Student: The target is a YbjN domain-containing protein from a Myxococcales bacterium.

Target sequence: MNILSLAAQAASMKGWPSQQQPSGELRVEVVTVPGRTQLVTISMAYDGDREPAAFIWSKAAEVNAKNDPWGLLRLNMQLTYGRVAVKGNDVIVLHAMLDRSSDITEVTKALYWVAKAADDLERDTYGAYADVL

Starting minibinder: SVIKEELKELKRIKHRRLLKASDSEEFDKIYAEMDKLKRILRELESGSSTASEAELRAIIARYEADV

Predicted complex (target, then binder):
């Protein structure tokens, strides 16, 4: 069972809506706290040894002059699952997992903590009103 | 309040559209609209001008009309 299947199973077990895309990506609406959700995307790729790996990621904010890059780097030391990165004009939280060695517990944790970190960073960046978005 | 309820509904619509968007251009467009909305919300929290609130309401109306 590959990571996309494990992620869909994890979402089903947690009651998190999910949708597989024609591109092959899986999108999951993770419940971070009661009344709050965060969209997480799982994309398949290959690592440096050409083994299948998943990138589990969520957008937290847009890149702008008010970001604190050193603060974001320090945040990375607090994260077990996920790391803050920049993808184009987006600040994201990204976690990579090897397909063949993953299990549903680890996938479930990655989905949740990537979502939680991105959601928290969004709140820190945009304030209380962004909380509803 | 009225704005808070409108934002809750917009959040639901956004998540539904993002979850189901099958075109990467549509996905990116939805997020770009959300970025603009978030910037306006940030300005409102900081006590910024009423122009930001008017922009927010116009964006919400457009977004709701797209549903």
């Amino acid at each position: 069972m590959n990571i996309l299947s494990l992620a869909a199973q994890a979402a089903s077990m947690k009651g998190w809506p999910s949708q597989q895309q024609p591109s092959g990506e899986l999108r999951v609406e993770v419940v971070t706290v009661p009344g709050r959700t965060q969209l997480v995307t799982i994309s398949m790729a290959y690592d440096g040894d050409r083994e299948p790996a998943a990138f589990i990621w969520s957008k937290a904010a847009e890149v702008n002059a008010k970001n604190d890059p050193w603060g974001l780097l320090r945040l990375n030391m607090q994260l077990t699952y996920g790391r803050v990165a920049v993808k184009g004009n987006d600040v994201i939280v990204l976690h990579a997992m090897l397909d063949r060695s993953s299990d549903i517990t680890e996938v479930t944790k990655a989905l949740y903590w990537v979502a939680k970190a991105a959601d928290d960073l969004e709140r820190d960046t945009y304030g209380a009103y962004a909380d509803v978005l | 309040s009225v704005i808070k309820e409108e934002l809750k509904e917009l959040k639901r619509i956004k998540h539904r559209r993002l979850l189901k968007a099958s075109d990467s251009e549509e996905f990116d467009k939805i997020y770009a609209e959300m970025d603009k909305l978030k910037r306006i919300l940030r300005e409102l929290e900081s006590g910024s001008s009423t122009a930001s609130e008017a922009e927010l309401r116009a964006i919400i109306a457009r977004y709701e009309a797209d549903v």

Tutor: All structures and binding effects here are model predictions, untested by any assay.

Student: Suppose the first step swaps in L19I/D35E. Would that be an upgrade for binding?

Tutor: No, a predicted downgrade. Binder Leu19, in helix 1, gains a branch nearer the backbone, and Asp35, in helix 2, becomes a longer acid. Neither design docks convincingly, so contacts cannot explain the difference. The start remains our baseline.

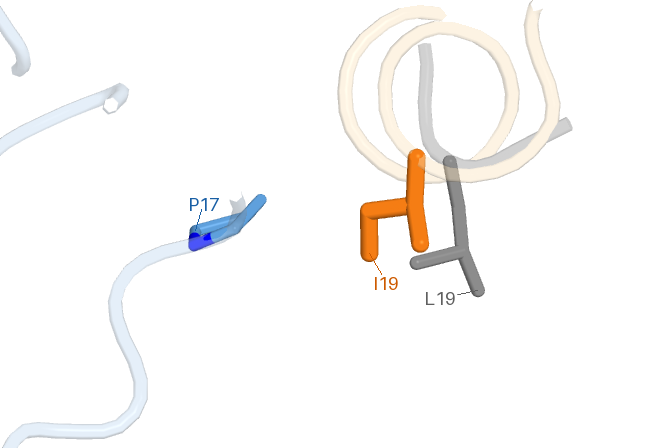
L19I near target Pro17, with the old side chain gray, the new one orange and target residues blue. Only one of the repeated predictions is pictured each time, with dashes for its possible hydrogen bonds; the text follows the consensus of the predictions, so the two can differ.

Student: How does K38W/R39Y fare against the baseline?

Tutor: It fares worse in the prediction. Two positive charges on the binder's helix 2 become bulky aromatics, and there is still no reliable placement to interpret. We keep neither.

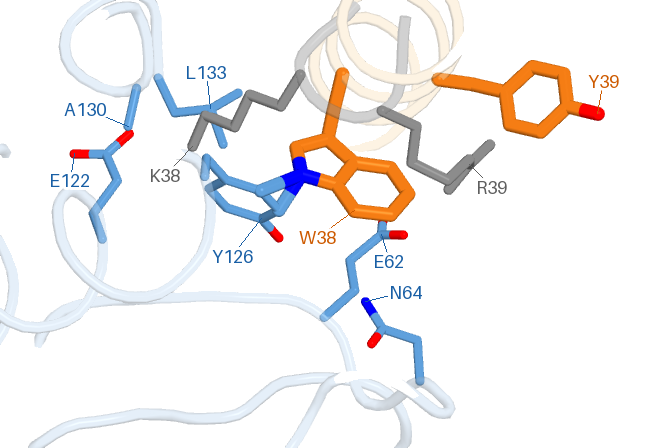
K38W/R39Y, with target residues including Glu62, Glu122 and Tyr126.

Student: Does L7I/K14L weaken or strengthen the association?

Tutor: The model says it weakens it. These swaps reshape one hydrophobic side chain in the binder's helix 1 and replace a charged one with leucine. The binding arrangement stays uncertain, and both are dropped.

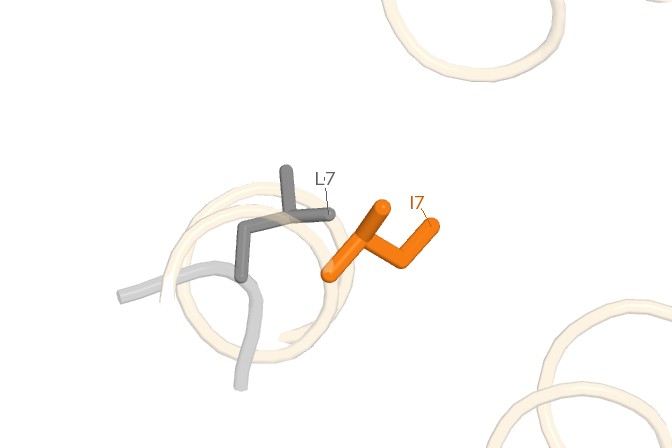
L7I, with no target residue close enough to draw.

Student: Judge L19N/Y31K: does binding drop?

Tutor: Yes, it is predicted to drop. The binder trades a helix 1 leucine for a polar amide and a helix 2 aromatic for a positive charge. With no trustworthy complex, the cause is unclear, and the start stands.

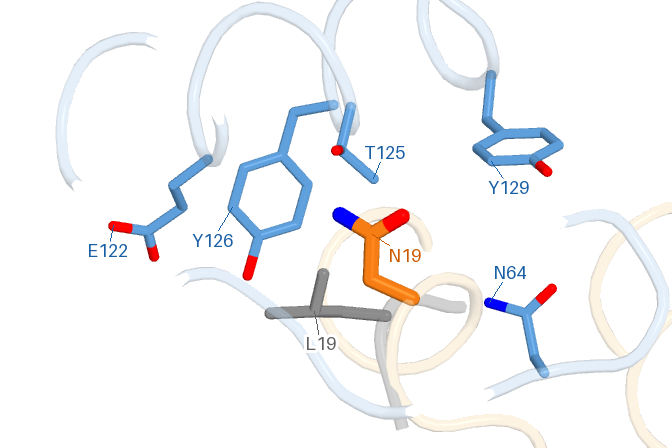
L19N, with target residues including Asn64, Glu122 and Tyr126.

Student: What does A21E/R42Y do to the strength of the complex?

Tutor: It strengthens the modelled complex, and a credible binding arrangement appears. Binder Glu21, in the loop after helix 1, makes a backbone hydrogen bond to target Arg27. Binder Tyr42, in helix 2, rests against Tyr126 and Tyr129 of a target helix. An aromatic ring plausibly suits those neighbors better than arginine, though the swaps' contributions cannot be separated. Both enter the baseline.

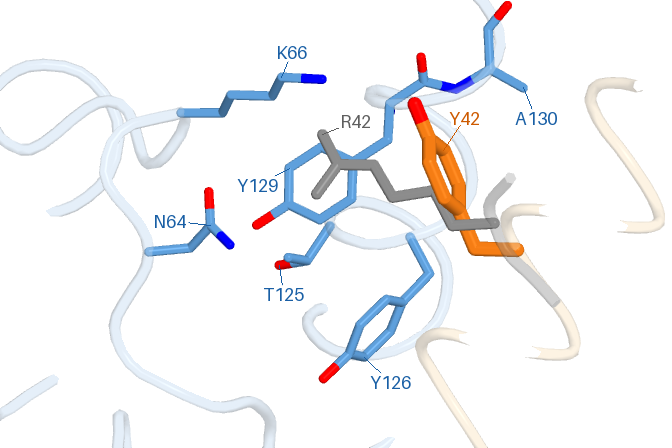
R42Y, with target residues including Tyr126, Tyr129 and Ala130.

Student: Does R16L/L19F bind less or more avidly than this baseline?

Tutor: Far less avidly, by prediction, and it no longer docks reliably. In the baseline, binder Arg16 forms a salt bridge with target Glu29, which leucine cannot do. Binder Leu19 nestles among target Pro17, Ser18, Gln19, Arg27, Val28 and Leu39, where phenylalanine may fit poorly. Either swap could be responsible, and neither stays.

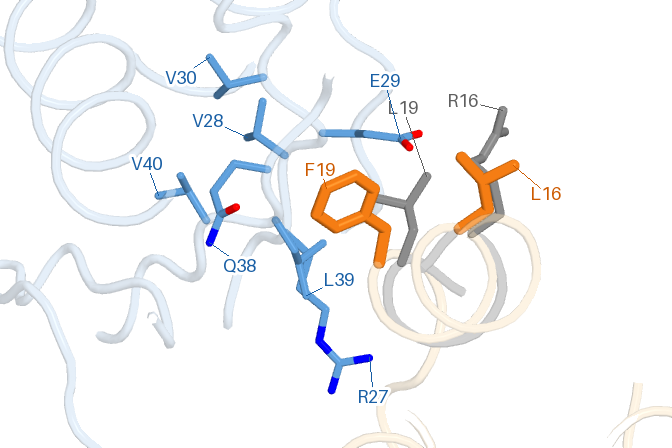
R16L/L19F, with target residues including Arg27, Val28, Glu29 and Leu39.

Student: Would E25A/E43Q be an upgrade?

Tutor: Yes, a predicted upgrade. Neither of these helix 2 glutamates holds a steady contact with the target. Binder Ala25 makes none either, but Gln43 settles against target Ala130. Binder Tyr42 gains hydrogen bonds to target Arg36 and Glu122, while binder Asp35 gains one to target Tyr126 and leaves the like-charged target Asp90. Shedding negative charge may help the helix sit better. Both swaps carry forward.

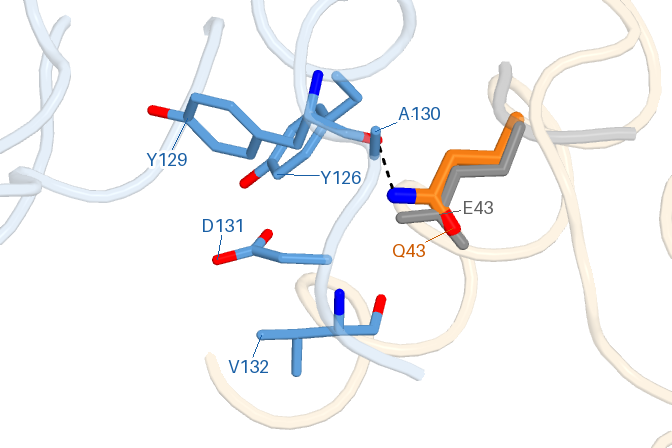
E43Q, with target residues including Tyr126, Ala130 and Asp131.

Student: How does K11I/Y31D compare with the baseline?

Tutor: About equally, the model says. In binder helix 1, Ile11 gives up lysine's salt bridge with target Glu122, but also its repulsion from target Arg36. Binder Tyr31 lies against target Leu39, Trp57 and Lys59; aspartate instead pairs with Lys59 while approaching the negative Asp90. Binder Ser46 gains a hydrogen bond to the backbone of target Gly127, and binder Tyr42 loses its bond to Arg36. Gains and losses may cancel, and the baseline stays.

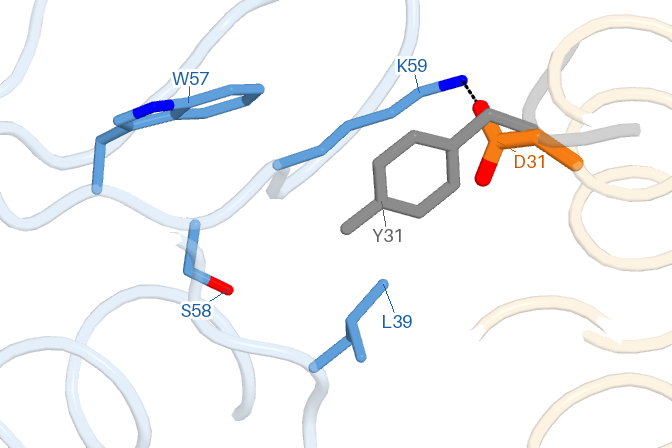
Y31D, with target Leu39, Trp57, Ser58 and Lys59.

Student: Does L19H/E55Q weaken or strengthen the association?

Tutor: It greatly weakens the predicted association, leaving no dependable placement. Binder Glu55, in helix 3, has no lasting target contact, so suspicion falls on Leu19. A polar ring may suit its close-fitting site on the target strands poorly, although that swap is not isolated. Both are discarded.

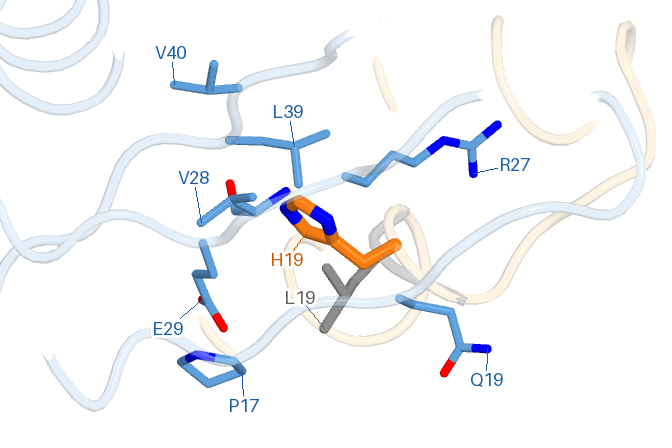
L19H, with target residues including Pro17, Gln19, Arg27 and Val28.

Student: Judge R16K/D35Q: does binding drop?

Tutor: Yes, computed binding drops. Binder Lys16 keeps the positive charge but loses the salt bridge to target Glu29, perhaps lacking arginine's reach. Binder Gln35 escapes aspartate's repulsion from target Glu62, but merely touches target Lys59, giving up the salt bridge there and the hydrogen bond to target Tyr126. New contacts elsewhere, such as binder His15 against target Glu29 and Leu39, apparently do not compensate. We keep Arg16 and Asp35.

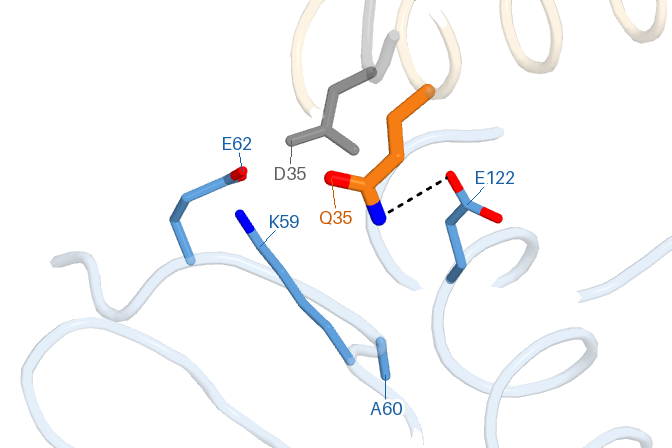
D35Q, with target Lys59, Ala60, Glu62 and Glu122.

Student: What does E21A/Y42A do to the complex?

Tutor: It weakens it sharply in the model, and the docking becomes uncertain. Binder Tyr42 lies against target Arg36, Glu122, Arg123 and Tyr126, hydrogen bonding to the first two; alanine has neither ring nor hydroxyl. Binder Glu21 bonds to target Arg27 through backbone, which depends less on the side chain. Losing tyrosine is therefore the likelier cause, but the positions again change together. The baseline holds.

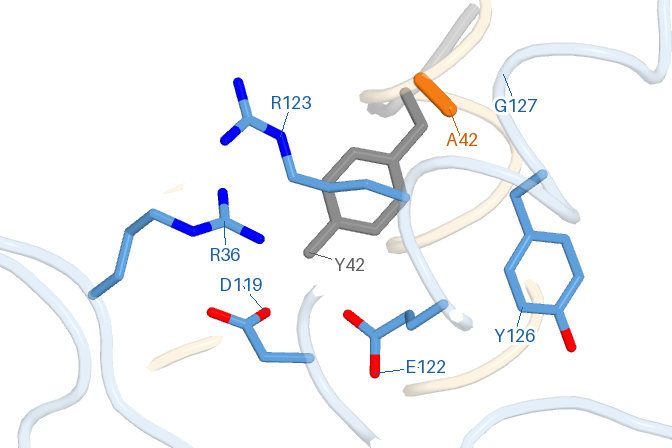
Y42A, with target residues including Arg36, Glu122, Arg123 and Tyr126.

Student: Does F27P/R39Y bind less or more avidly than the baseline?

Tutor: It is expected to bind much less avidly, with no convincing placement. Binder Phe27 covers target Arg27 and Leu39; proline removes that ring and could disturb helix 2. Binder Arg39 pairs with target Glu62 and leans on target Tyr126, and tyrosine cannot supply the charge. Either loss could matter, so both original residues stay.

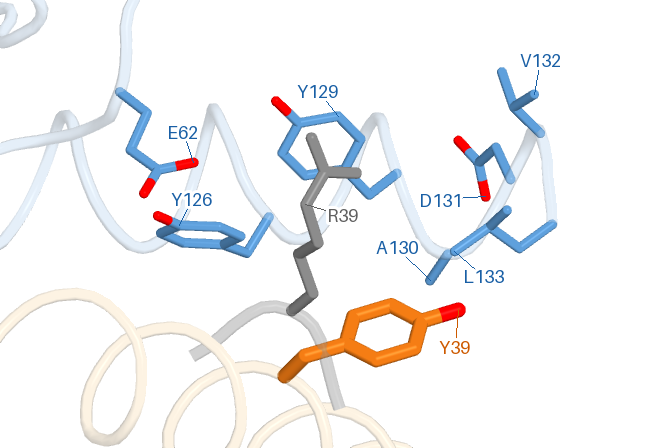
R39Y, with target residues including Glu62, Tyr126 and Val132.

Student: Suppose we take H15M/Y31S. Is that an upgrade?

Tutor: Yes, the model calls it an upgrade. In binder helix 1, His15 hydrogen bonds to target Thr37, whereas Met15 lies against target Glu29 and Leu39. Its flexible, nonpolar chain probably suits that strand surface. Binder Ser31 gives up tyrosine's packing but hydrogen bonds to target Lys59, and binder Asp35 loses its bond to target Tyr126. The ring at 31 seems dispensable here, though neither swap earns the credit alone. Both join the baseline.

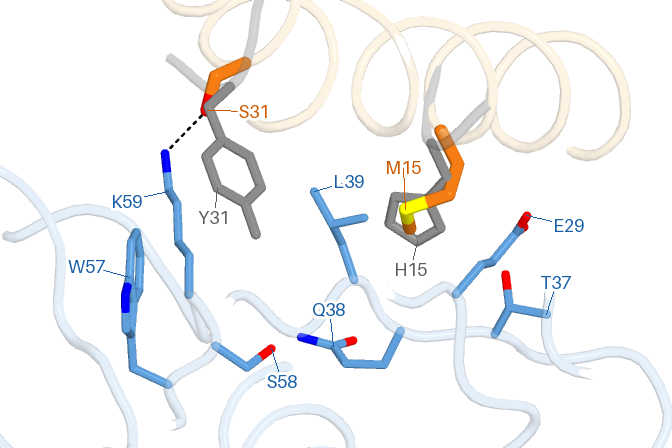
H15M/Y31S, with target residues including Glu29, Thr37, Leu39 and Lys59.

Student: How does A32S/A51L fare against that baseline?

Tutor: About equally, by prediction. Neither binder alanine steadily touches the target. Ser32, in helix 2, only grazes target Glu62, and Leu51, in a loop, finds no partner. Binder Lys11 loses its salt bridge to target Glu122, and binder Leu19 its contact with target Leu39, at no evident cost. We adopt neither swap.

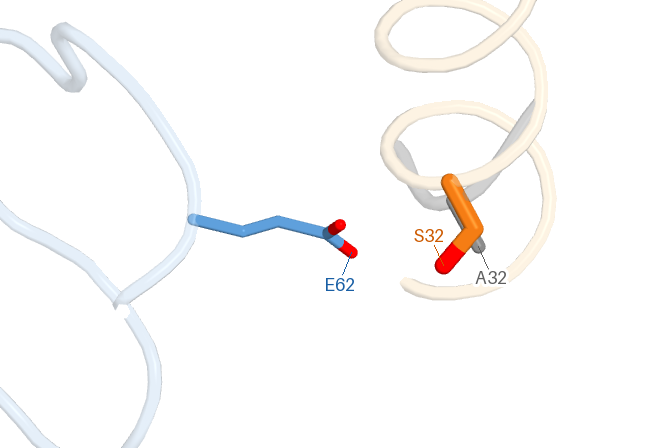
A32S beside target Glu62.

Student: Does A32S/D66S weaken or strengthen the association?

Tutor: It does neither, as modelled. Binder positions 32 and 66, the latter in helix 3, lack steady target contacts before and after, which may explain the indifference. Binder Arg39 and Gln43 pick up contacts with target Val132 without a clear benefit, so the baseline is unchanged.

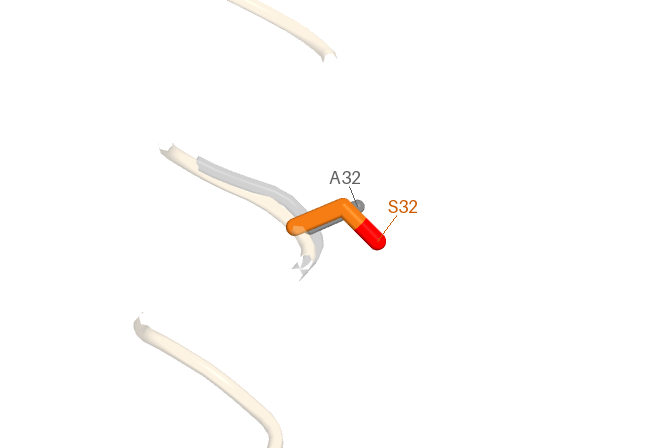
A32S, with no target residue near enough to show.

Student: Judge K20V/S46A: does binding drop?

Tutor: No, predicted binding climbs. Binder Lys20, ending helix 1, only brushes target Gln19, Gln21 and Arg27, while valine sits firmly against Gln19. In binder helix 2, a glancing contact from Ser46 to target Ala130 becomes proper packing with alanine. Compact nonpolar groups may fit these edges better, and removing lysine could ease repulsion from Arg27. Binder Lys11 loses its interactions with target Arg36 and Glu122, and binder Leu19 leaves target Leu39. The pair is kept, with individual contributions unresolved.

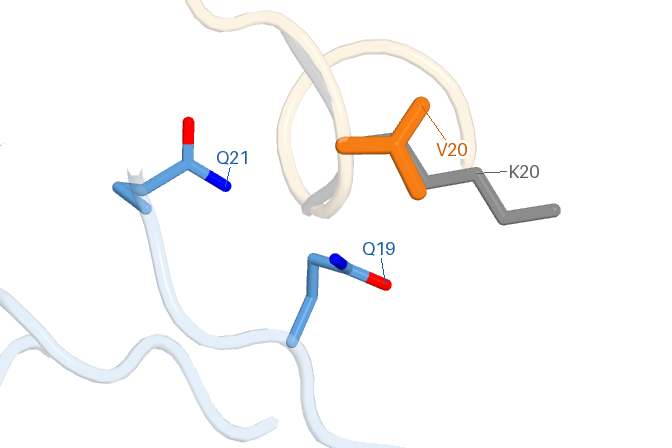
K20V, with target Gln19 and Gln21.

Student: Which design comes out best overall?

Tutor: That one, carrying H15M/K20V/A21E/E25A/Y31S/R42Y/E43Q/S46A. It is predicted to bind far better than the start, with a confidently modelled interface.

Final sequence: SVIKEELKELKRIKMRRLLVESDSAEFDKISAEMDKLKRILYQLEAGSSTASEAELRAIIARYEADV

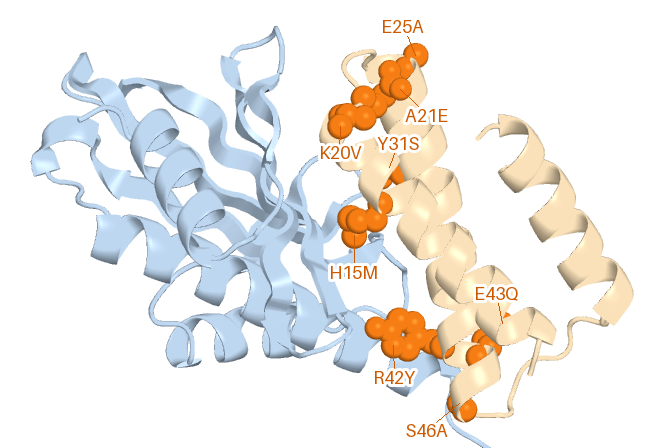
The whole final complex, with the target pale blue, the binder pale orange and side chains that differ from the start as orange spheres.

Student: What does this target want from a binder?

Tutor: The predictions favor covering two neighboring surfaces. On the target's strands, they favor nonpolar binder residues: Met15, Leu18 and Phe27 around target Leu39, with Leu19 and Val20 by target Gln19. Binder Arg16 supplies a long positive side chain for target Glu29, while binder positions 18, 19 and 21 add backbone hydrogen bonds to target Arg27 and Gln21.

On the target's helix, they favor tyrosine at binder position 42, packing against target Arg123 and Tyr126 and hydrogen bonding to target Arg36 and Glu122. Small binder Ala46 fits against target Ala130. Nearby, charges are matched: binder Asp35 with target Lys59, binder Lys38 with target Glu122, and binder Arg39 with target Glu62.

Since every swap comes in a pair, the cautions are inferences. The predictions argue against rings at binder position 19, proline at 27, shrinking Tyr42, and replacing Arg16, Asp35 or Arg39, even with similar residues at 16 and 35. The swaps at binder positions 32, 51 and 66, which have little or no target contact, offer no predicted gain.